The target is a peptidase C51 domain-containing protein from Actinomycetota.

Target sequence: MLAILLSGPYAQPAHADAAPAPAPALRTAAFDASGYPWPAQDGWALDGHGYWEGECTSFVAWALRHDGRPRSKWPDFLGNAWHWTGSALVTMPQPGDVAQWDAGYDGADSLGHVAYVVGANAGGTYIVDEYNWYTFHRFDTRVIAPNEPSRYLRF

Starting binder sequence: NVEEKIREILEEMVEQIIENDEAYSKFSEELGGSISKQQFGGILETLEQIVLLSLKDILEVIKKSQ

Predicted structure:
Amino acid sequence: MLAILLSGPYAQPAHADAAPAPAPALRTAAFDASGYPWPAQDGWALDGHGYWEGECTSFVAWALRHDGRPRSKWPDFLGNAWHWTGSALVTMPQPGDVAQWDAGYDGADSLGHVAYVVGANAGGTYIVDEYNWYTFHRFDTRVIAPNEPSRYLRF
Amino acid sequence: NVEEKIREILEEMVEQIIENDEAYSKFSEELGGSISKQQFGGILETLEQIVLLSLKDILEVIKKSQ
């Protein structure tokens, strides 16, 4: 029997390829990612903001609520990651911008992916904090190439 | 299998509703007019996901009713 809990809407981490080693990077984010309330959700529970605890969307929306922006900019109930739209698209993201992957793009699953930009390296790569990329409902920090996501959103 | 096919049908139905401007306008009007189109889509996607998490149990109930 196919278990819905094992194959739910977010059944696997967004990325199946071997994990790159995390690199130390310049971090300029205004929040501490350890403040995210659901660092180890092994199942499916709604976060009260329109997302599932431990999903990439839940984490990024939480980060956007906790980085000092006004409440009018908080992105509650925006749906699956690939559907998110912000106030603007940006080509050179800054801390506080969101990297977005379309469904199936560059390793993202069928619901897409979002990650919170926390900084940039001198060589032109970016540092993101995210959930659910390497490990189901778990945190990671990645260094990404500028063209690795489909686009960058500003909220 | 049957669960997978029903999931695909549900996903198609939800996507069609999300893209329907008349459905959005009526839904938004019922909620006082403060829901964006993106939020309408997000709410429907969440409802779809809730149904999918329960789909096994729903199908068992239907099977027992046959």
């Amino acid at each position: 029997m196919l278990a819905i809990l094992l194959s739910g809407p977010y059944a696997q981490p967004a990325h199946a390829d071997a994990a790159p080693a995390p690199a130390p990077a310049l971090r300029t984010a205004a929040f501490d990612a350890s403040g995210y309330p659901w660092p180890a959700q092994d199942g499916w529970a709604l976060d009260g903001h329109g997302y599932w605890e431990g999903e990439c969307t839940s984490f990024v929306a939480w980060a956007l609520r906790h980085d000092g922006r006004p409440r009018s900019k908080w992105p509650d109930f925006l749906g699956n990651a690939w559907h998110w739209t912000g106030s603007a698209l940006v080509t050179m993201p800054q801390p506080g911008d969101v990297a977005q992957w379309d469904a199936g793009y560059d390793g993202a699953d069928s619901l897409g992916h979002v990650a919170y930009v926390v900084g940039a390296n001198a060589g032109g790569t970016y540092i993101v904090d995210e959930y659910n990329w390497y490990t189901f409902h778990r945190f990671d920090t990645r260094v990404i190439a500028p063209n690795e996501p489909s686009r960058y959103l500003r909220f | 299998n049957v669960e997978e096919k029903i999931r695909e049908i549900l996903e198609e139905m939800v996507e069609q509703i999300i893209e329907n401007d008349e459905a959005y306008s009526k839904f938004s009007e019922e909620l006082g007019g403060s829901i964006s189109k993106q939020q309408f889509g997000g709410i429907l996607e969440t409802l779809e996901q809730i149904v999918l998490l329960s789909l096994k149990d729903i199908l068992e109930v239907i099977k027992k009713s046959q």

All structures and effects on binding described here are computed, not measured.

## Step 1: L31E

L31E replaces a leucine in the binder's first helix that makes no lasting contact with the target. With L31E in place, predicted binding rises. Glu31 also stays clear of the target, so contacts do not explain the gain. The variant becomes the parent sequence.

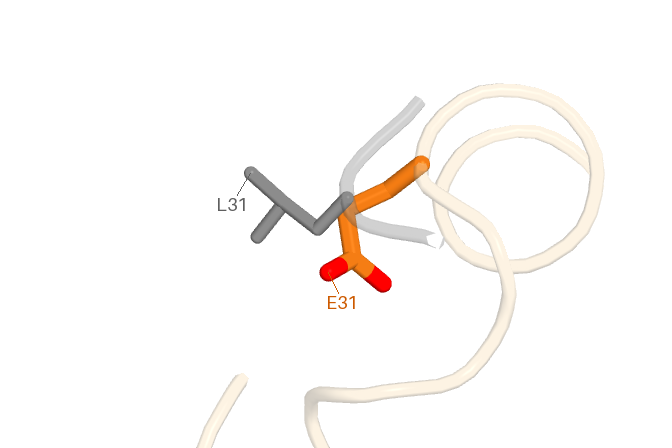
L31E, with no target residue near enough to draw; in close-ups, old side chains are gray, new ones orange and target residues blue. Only one of the repeated predictions is pictured each time, with dashes for its possible hydrogen bonds; only those that persist from model to model count as bonds in the text.

## Step 2: G42R+L53F

In the second helix, Gly42 grazes target Phe77, Leu78 and Gly79, while Leu53 rests against target Tyr10, Trp44 and Trp52. G42R+L53F is predicted to be a major setback. The variant cannot be placed reliably and is discarded. Arginine may not fit where glycine approaches the target loop, although the bulkier Phe53 could also be responsible.

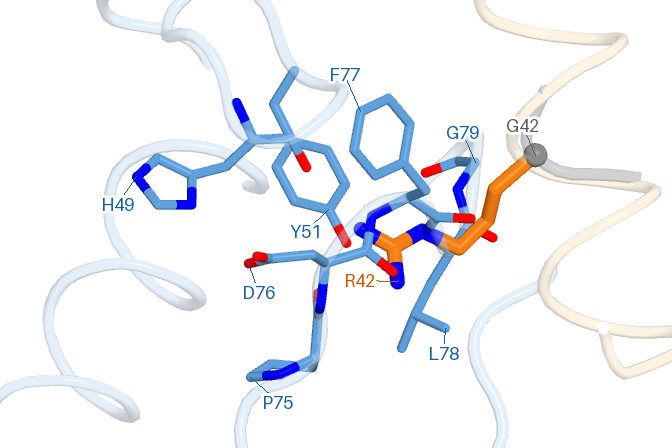
G42R laid onto the parent's pose, near target Phe77, Leu78 and Gly79.

## Step 3: E11Q+G42V+L53H

E11Q+G42V+L53H alters the same two contacting residues, along with Glu11, which has no steady partner in the first helix. The computed result is a large loss relative to the parent sequence. Again no dependable pose emerges. Branched valine might crowd the loop, or polar histidine might suit the tryptophans poorly; the effects cannot be separated.

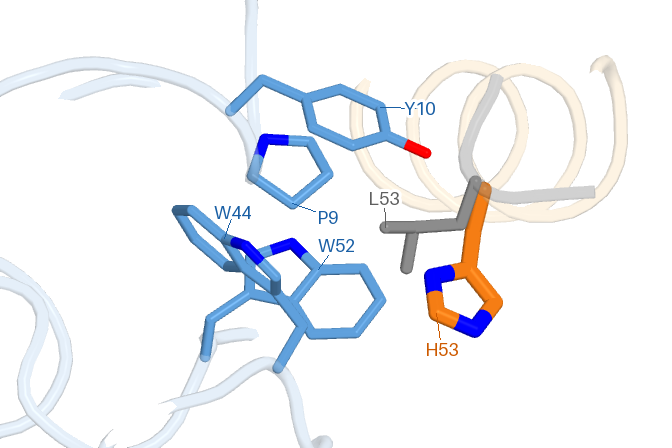
L53H laid onto the parent's pose, near target Tyr10, Trp44 and Trp52.

## Step 4: Q38L

Gln38, in the second helix, lies against target Leu78 and Trp84 and hydrogen-bonds to the His83 backbone and to Thr85. The sequence containing Q38L is predicted to bind more loosely. Its placement is uncertain, but a leucine side chain cannot form hydrogen bonds, which probably accounts for the loss.

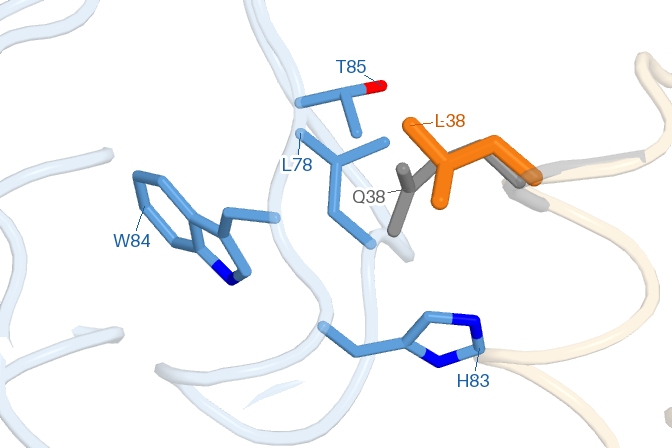
Q38L beside target Leu78, His83, Trp84 and Thr85.

## Step 5: L53I

L53I changes only the leucine that meets target Tyr10, Trp44 and Trp52. The model indicates that binding remains about the same. In a shifted pose, Ile53 keeps both tryptophans but loses Tyr10, and binder Gln38 leaves target Trp84. An aliphatic side chain of this size appears sufficient. The parent sequence is retained.

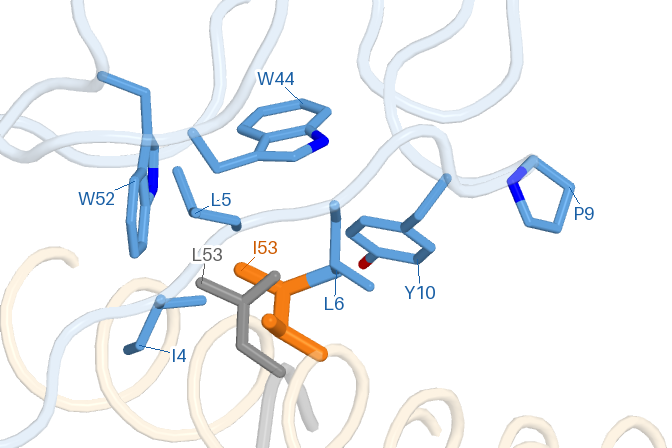
L53I with target Tyr10, Trp44 and Trp52.

## Step 6: T46E+Q49E

In the second helix, Thr46 hydrogen-bonds to the backbone of target Gly50, while Gln49 contacts target Pro9 and Trp52 and hydrogen-bonds to Trp52 and Asn80. T46E+Q49E leaves the design a much weaker binder in the prediction. No credible pose is found. Both replacements trade a neutral hydrogen-bond donor for a carboxylate, which may be costly to bury here.

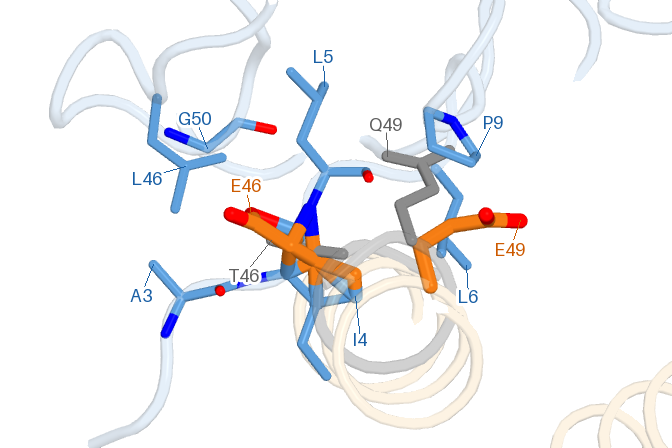
T46E+Q49E near target Pro9, Leu46 and Gly50.

## Step 7: Q38E

Q38E puts a charge on the residue that touches target Leu78 and Trp84 and bonds to His83 and Thr85. With Q38E in place, predicted binding falls. The pose moves, and Glu38 keeps Leu78 and Thr85 but loses Trp84 and the His83 backbone bond. In this parent sequence, the amide's ability to donate a hydrogen bond may matter.

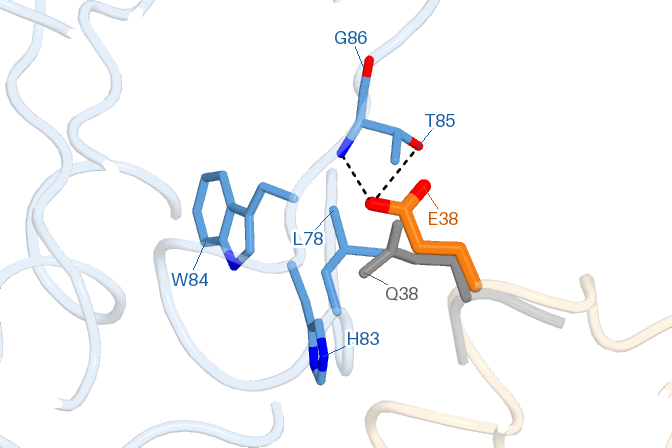
Q38E beside target Leu78, His83, Trp84 and Thr85.

## Step 8: Q39N

Q39N shortens a second-helix side chain that only brushes target Asp76, Phe77 and Leu78. It is predicted to be a large improvement. Asn39 hydrogen-bonds to the backbone of Asp76 and Phe77, and the binder repositions. In its first helix, Gln16 now bonds to the target Trp44 backbone and touches Trp52, and Glu19 meets target Leu46; Gln38 gives up Trp84. The shorter amide seems to fit the loop in a way that brings both helices into play. Q39N is carried forward.

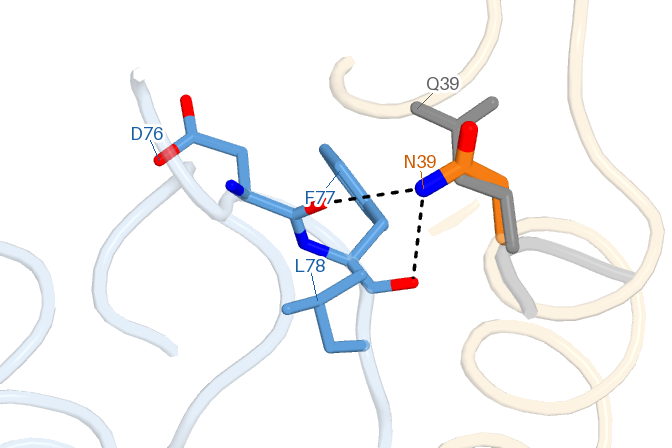
Q39N beside target Asp76, Phe77 and Leu78.

## Step 9: E45Q

Glu45, in the second helix, lies against target Asn80 and His83, hydrogen-bonding to the backbone of the former and to the latter's side chain. For E45Q, the computed result is a large loss relative to the parent sequence. The variant has no trustworthy pose. Since size hardly changes, the carboxylate itself is probably needed, as an acceptor or for its charge.

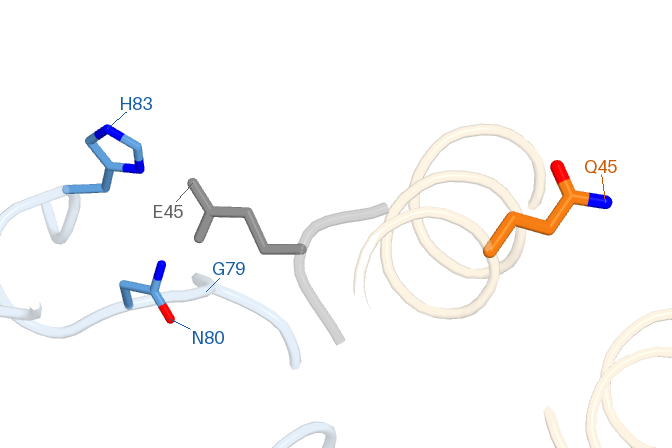
E45Q laid onto the parent's pose, near target Gly79, Asn80 and His83.

## Step 10: E12K+Y24F

In the first helix, Glu12 has no stable contact and Tyr24 leans on target Phe77. The sequence containing E12K+Y24F is predicted to bind more tightly. Phe24 keeps Phe77 and Lys12 skims target Trp44, while the contacts of binder Glu30 with target Arg71 and binder Ile43 with Phe77 lapse. Removing the hydroxyl may suit a nonpolar site, but neither replacement is isolated. Both are kept.

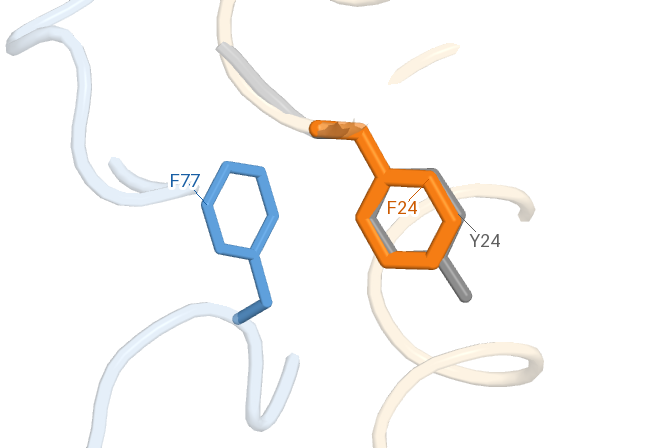
Y24F beside target Phe77, with the old binder laid onto the new pose.

## Step 11: G42K+I50W+L52Y

In the second helix, Gly42 skirts target residues 77–79, Ile50 sits against target Trp52, and Leu52 has no regular partner. The model indicates that G42K+I50W+L52Y greatly weakens the interface. The complex cannot be modelled with confidence, and added bulk at 42 or 50 is a plausible cause. Every Gly42 replacement so far accompanies a large loss, though always alongside other changes.

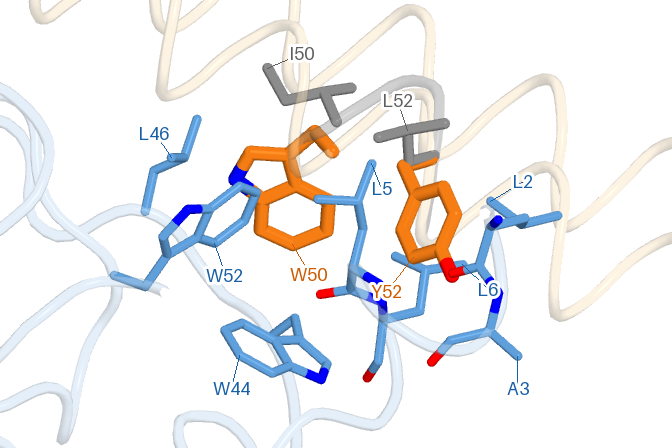
I50W+L52Y laid onto the parent's pose, near target Trp44, Leu46 and Trp52.

## Step 12: R7K+N20L+E22K

Of these first-helix residues, only Asn20 reaches the target, lightly touching Leu46 and Phe77. R7K+N20L+E22K leaves the design about as good a binder in the prediction. Leu20 makes the same faint contacts and both lysines remain unengaged, suggesting peripheral positions. None is adopted.

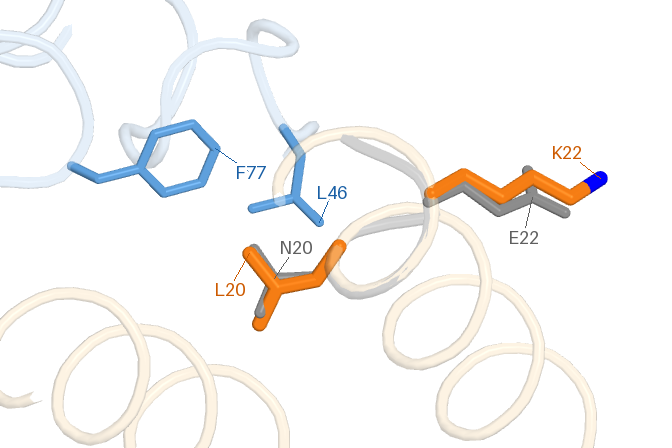
N20L+E22K with target Leu46 and Phe77.

## Step 13: G41E+D57A

Gly41 and Asp57, both in the second helix, have no persistent target contacts. With G41E+D57A in place, predicted binding falls sharply. Yet Glu41 touches and hydrogen-bonds to target His83, and binder Ile43 regains target Phe77, while Ala57 stays free. These added contacts do not explain the loss.

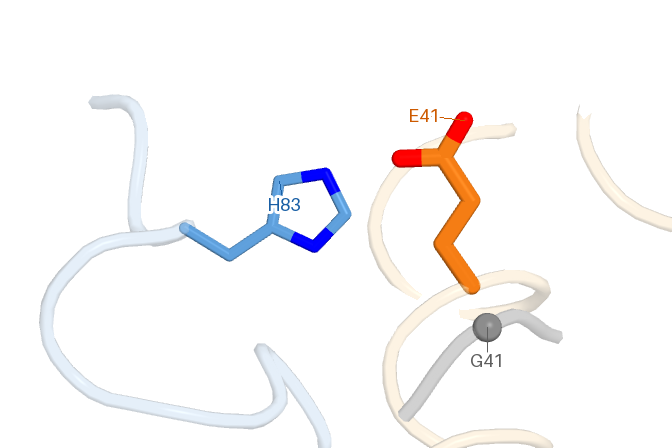
G41E beside target His83.

## Step 14: E15D

E15D shortens a first-helix acid with no steady hold on the target. The replacement is predicted to be a wash. Asp15 keeps the charge and likewise makes no lasting contact. The parent sequence stands.

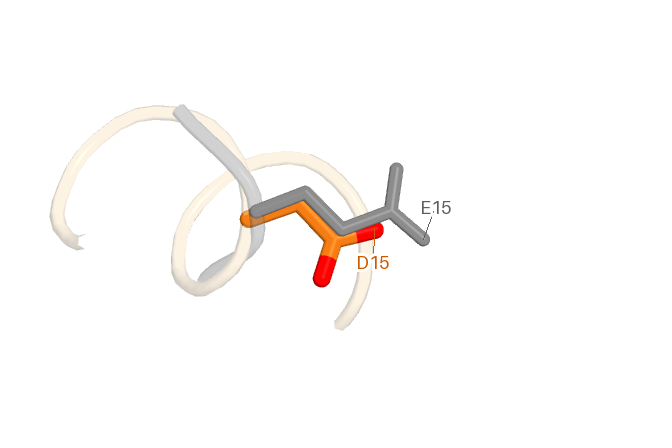
E15D, with no target residue near enough to draw.

## Step 15: Q38E+L55W

Gln38 now touches target Leu78 and hydrogen-bonds to Leu78, His83 and Thr85, while Leu55, further along the helix, is unengaged. For Q38E+L55W, the computed result is approximate parity with the parent sequence. Glu38 only grazes target Phe77, Leu78 and Thr85, Trp55 finds no partner, and binder Ile43 recovers Phe77. Since Q38E alone was unfavorable earlier, either the newer parent depends less on Gln38 or Trp55 compensates indirectly. The pair is not kept.

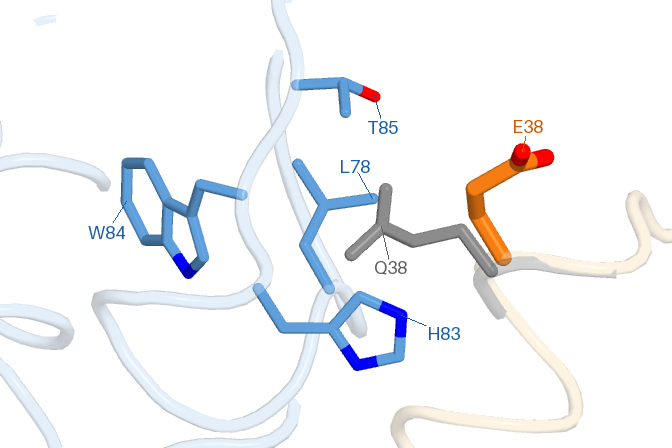
Q38E beside target Leu78, His83, Trp84 and Thr85.

## Step 16: G41E+I43F+L52E

Gly41, Ile43 and Leu52 lie in the second helix, and none contacts the target steadily in the parent sequence. The sequence containing G41E+I43F+L52E is predicted to bind more tightly. Phe43 settles against target Phe77, while neither glutamate engages. Binder Thr46 gains target Trp52, and Glu45 no longer rests against Asn80. The aromatic contact is a plausible but unisolated cause, and G41E is evidently not always harmful. All three are carried forward.

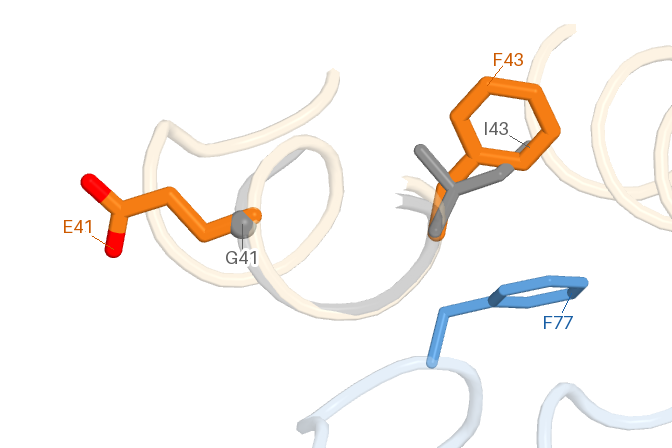
G41E+I43F with target Phe77.

## Step 17: E30G+L53I

Glu30, in the first helix, now forms a salt bridge with target Arg71, and Leu53 contacts target Trp44 and Trp52. The model indicates that E30G+L53I leaves binding roughly unchanged. Gly30 loses the bridge, which therefore seems dispensable, and Ile53 again keeps both tryptophans. The parent sequence is retained.

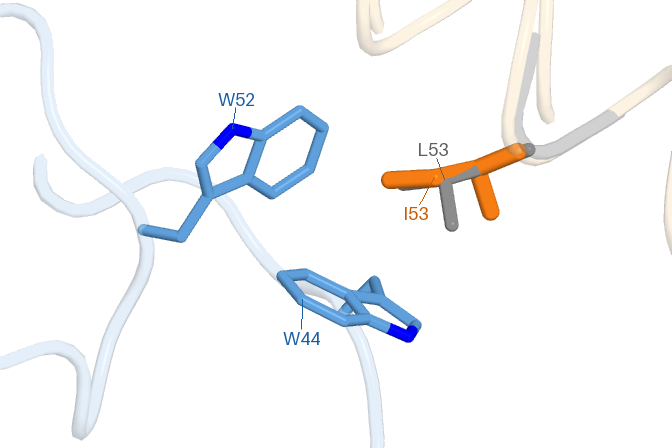
L53I with target Trp44 and Trp52.

## What the predictions favor

The best design, from step 16, carries E12K+Y24F+L31E+Q39N+G41E+I43F+L52E. It has a confidently modelled interface and is predicted to bind far better than the starting binder.

Final binder sequence: NVEEKIREILEKMVEQIIENDEAFSKFSEEEGGSISKQNFEGFLETLEQIVELSLKDILEVIKKSQ

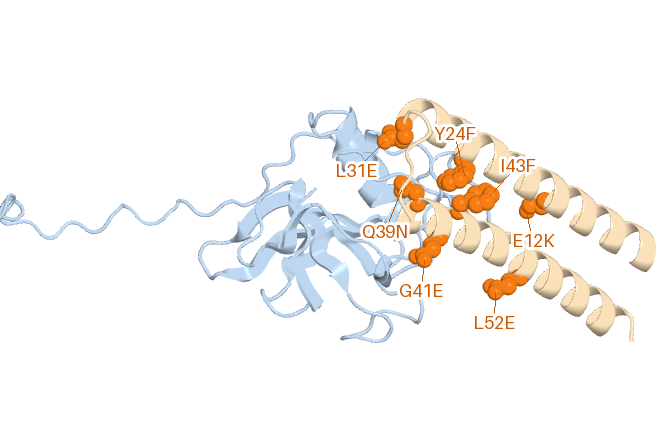
The final complex, with the target pale blue, the binder pale orange and side chains differing from the start as orange spheres.

The predictions favor precise polar contacts along target residues 76–85: a short amide at binder position 39 for the Asp76 and Phe77 backbone, a carboxylate at 45 for Asn80 and His83, and, depending on context, glutamine at 38.

Nonpolar contacts center on the target's aromatic residues. Binder Phe24, Phe27 and Phe43 gather around target Phe77, although their separate contributions are untested. Binder Ile50 meets target Trp52, and either leucine or isoleucine at 53 covers Trp44 and Trp52. Neutral polar Gln16, Thr46 and Gln49 of the binder add hydrogen bonds around those tryptophans.

The clearest replacements to avoid are glutamine at 45 and leucine at 38. On evidence from combined replacements only, the predictions also disfavor any enlargement of Gly42, aromatic rings at 50 or 53, and paired acids at 46 and 49.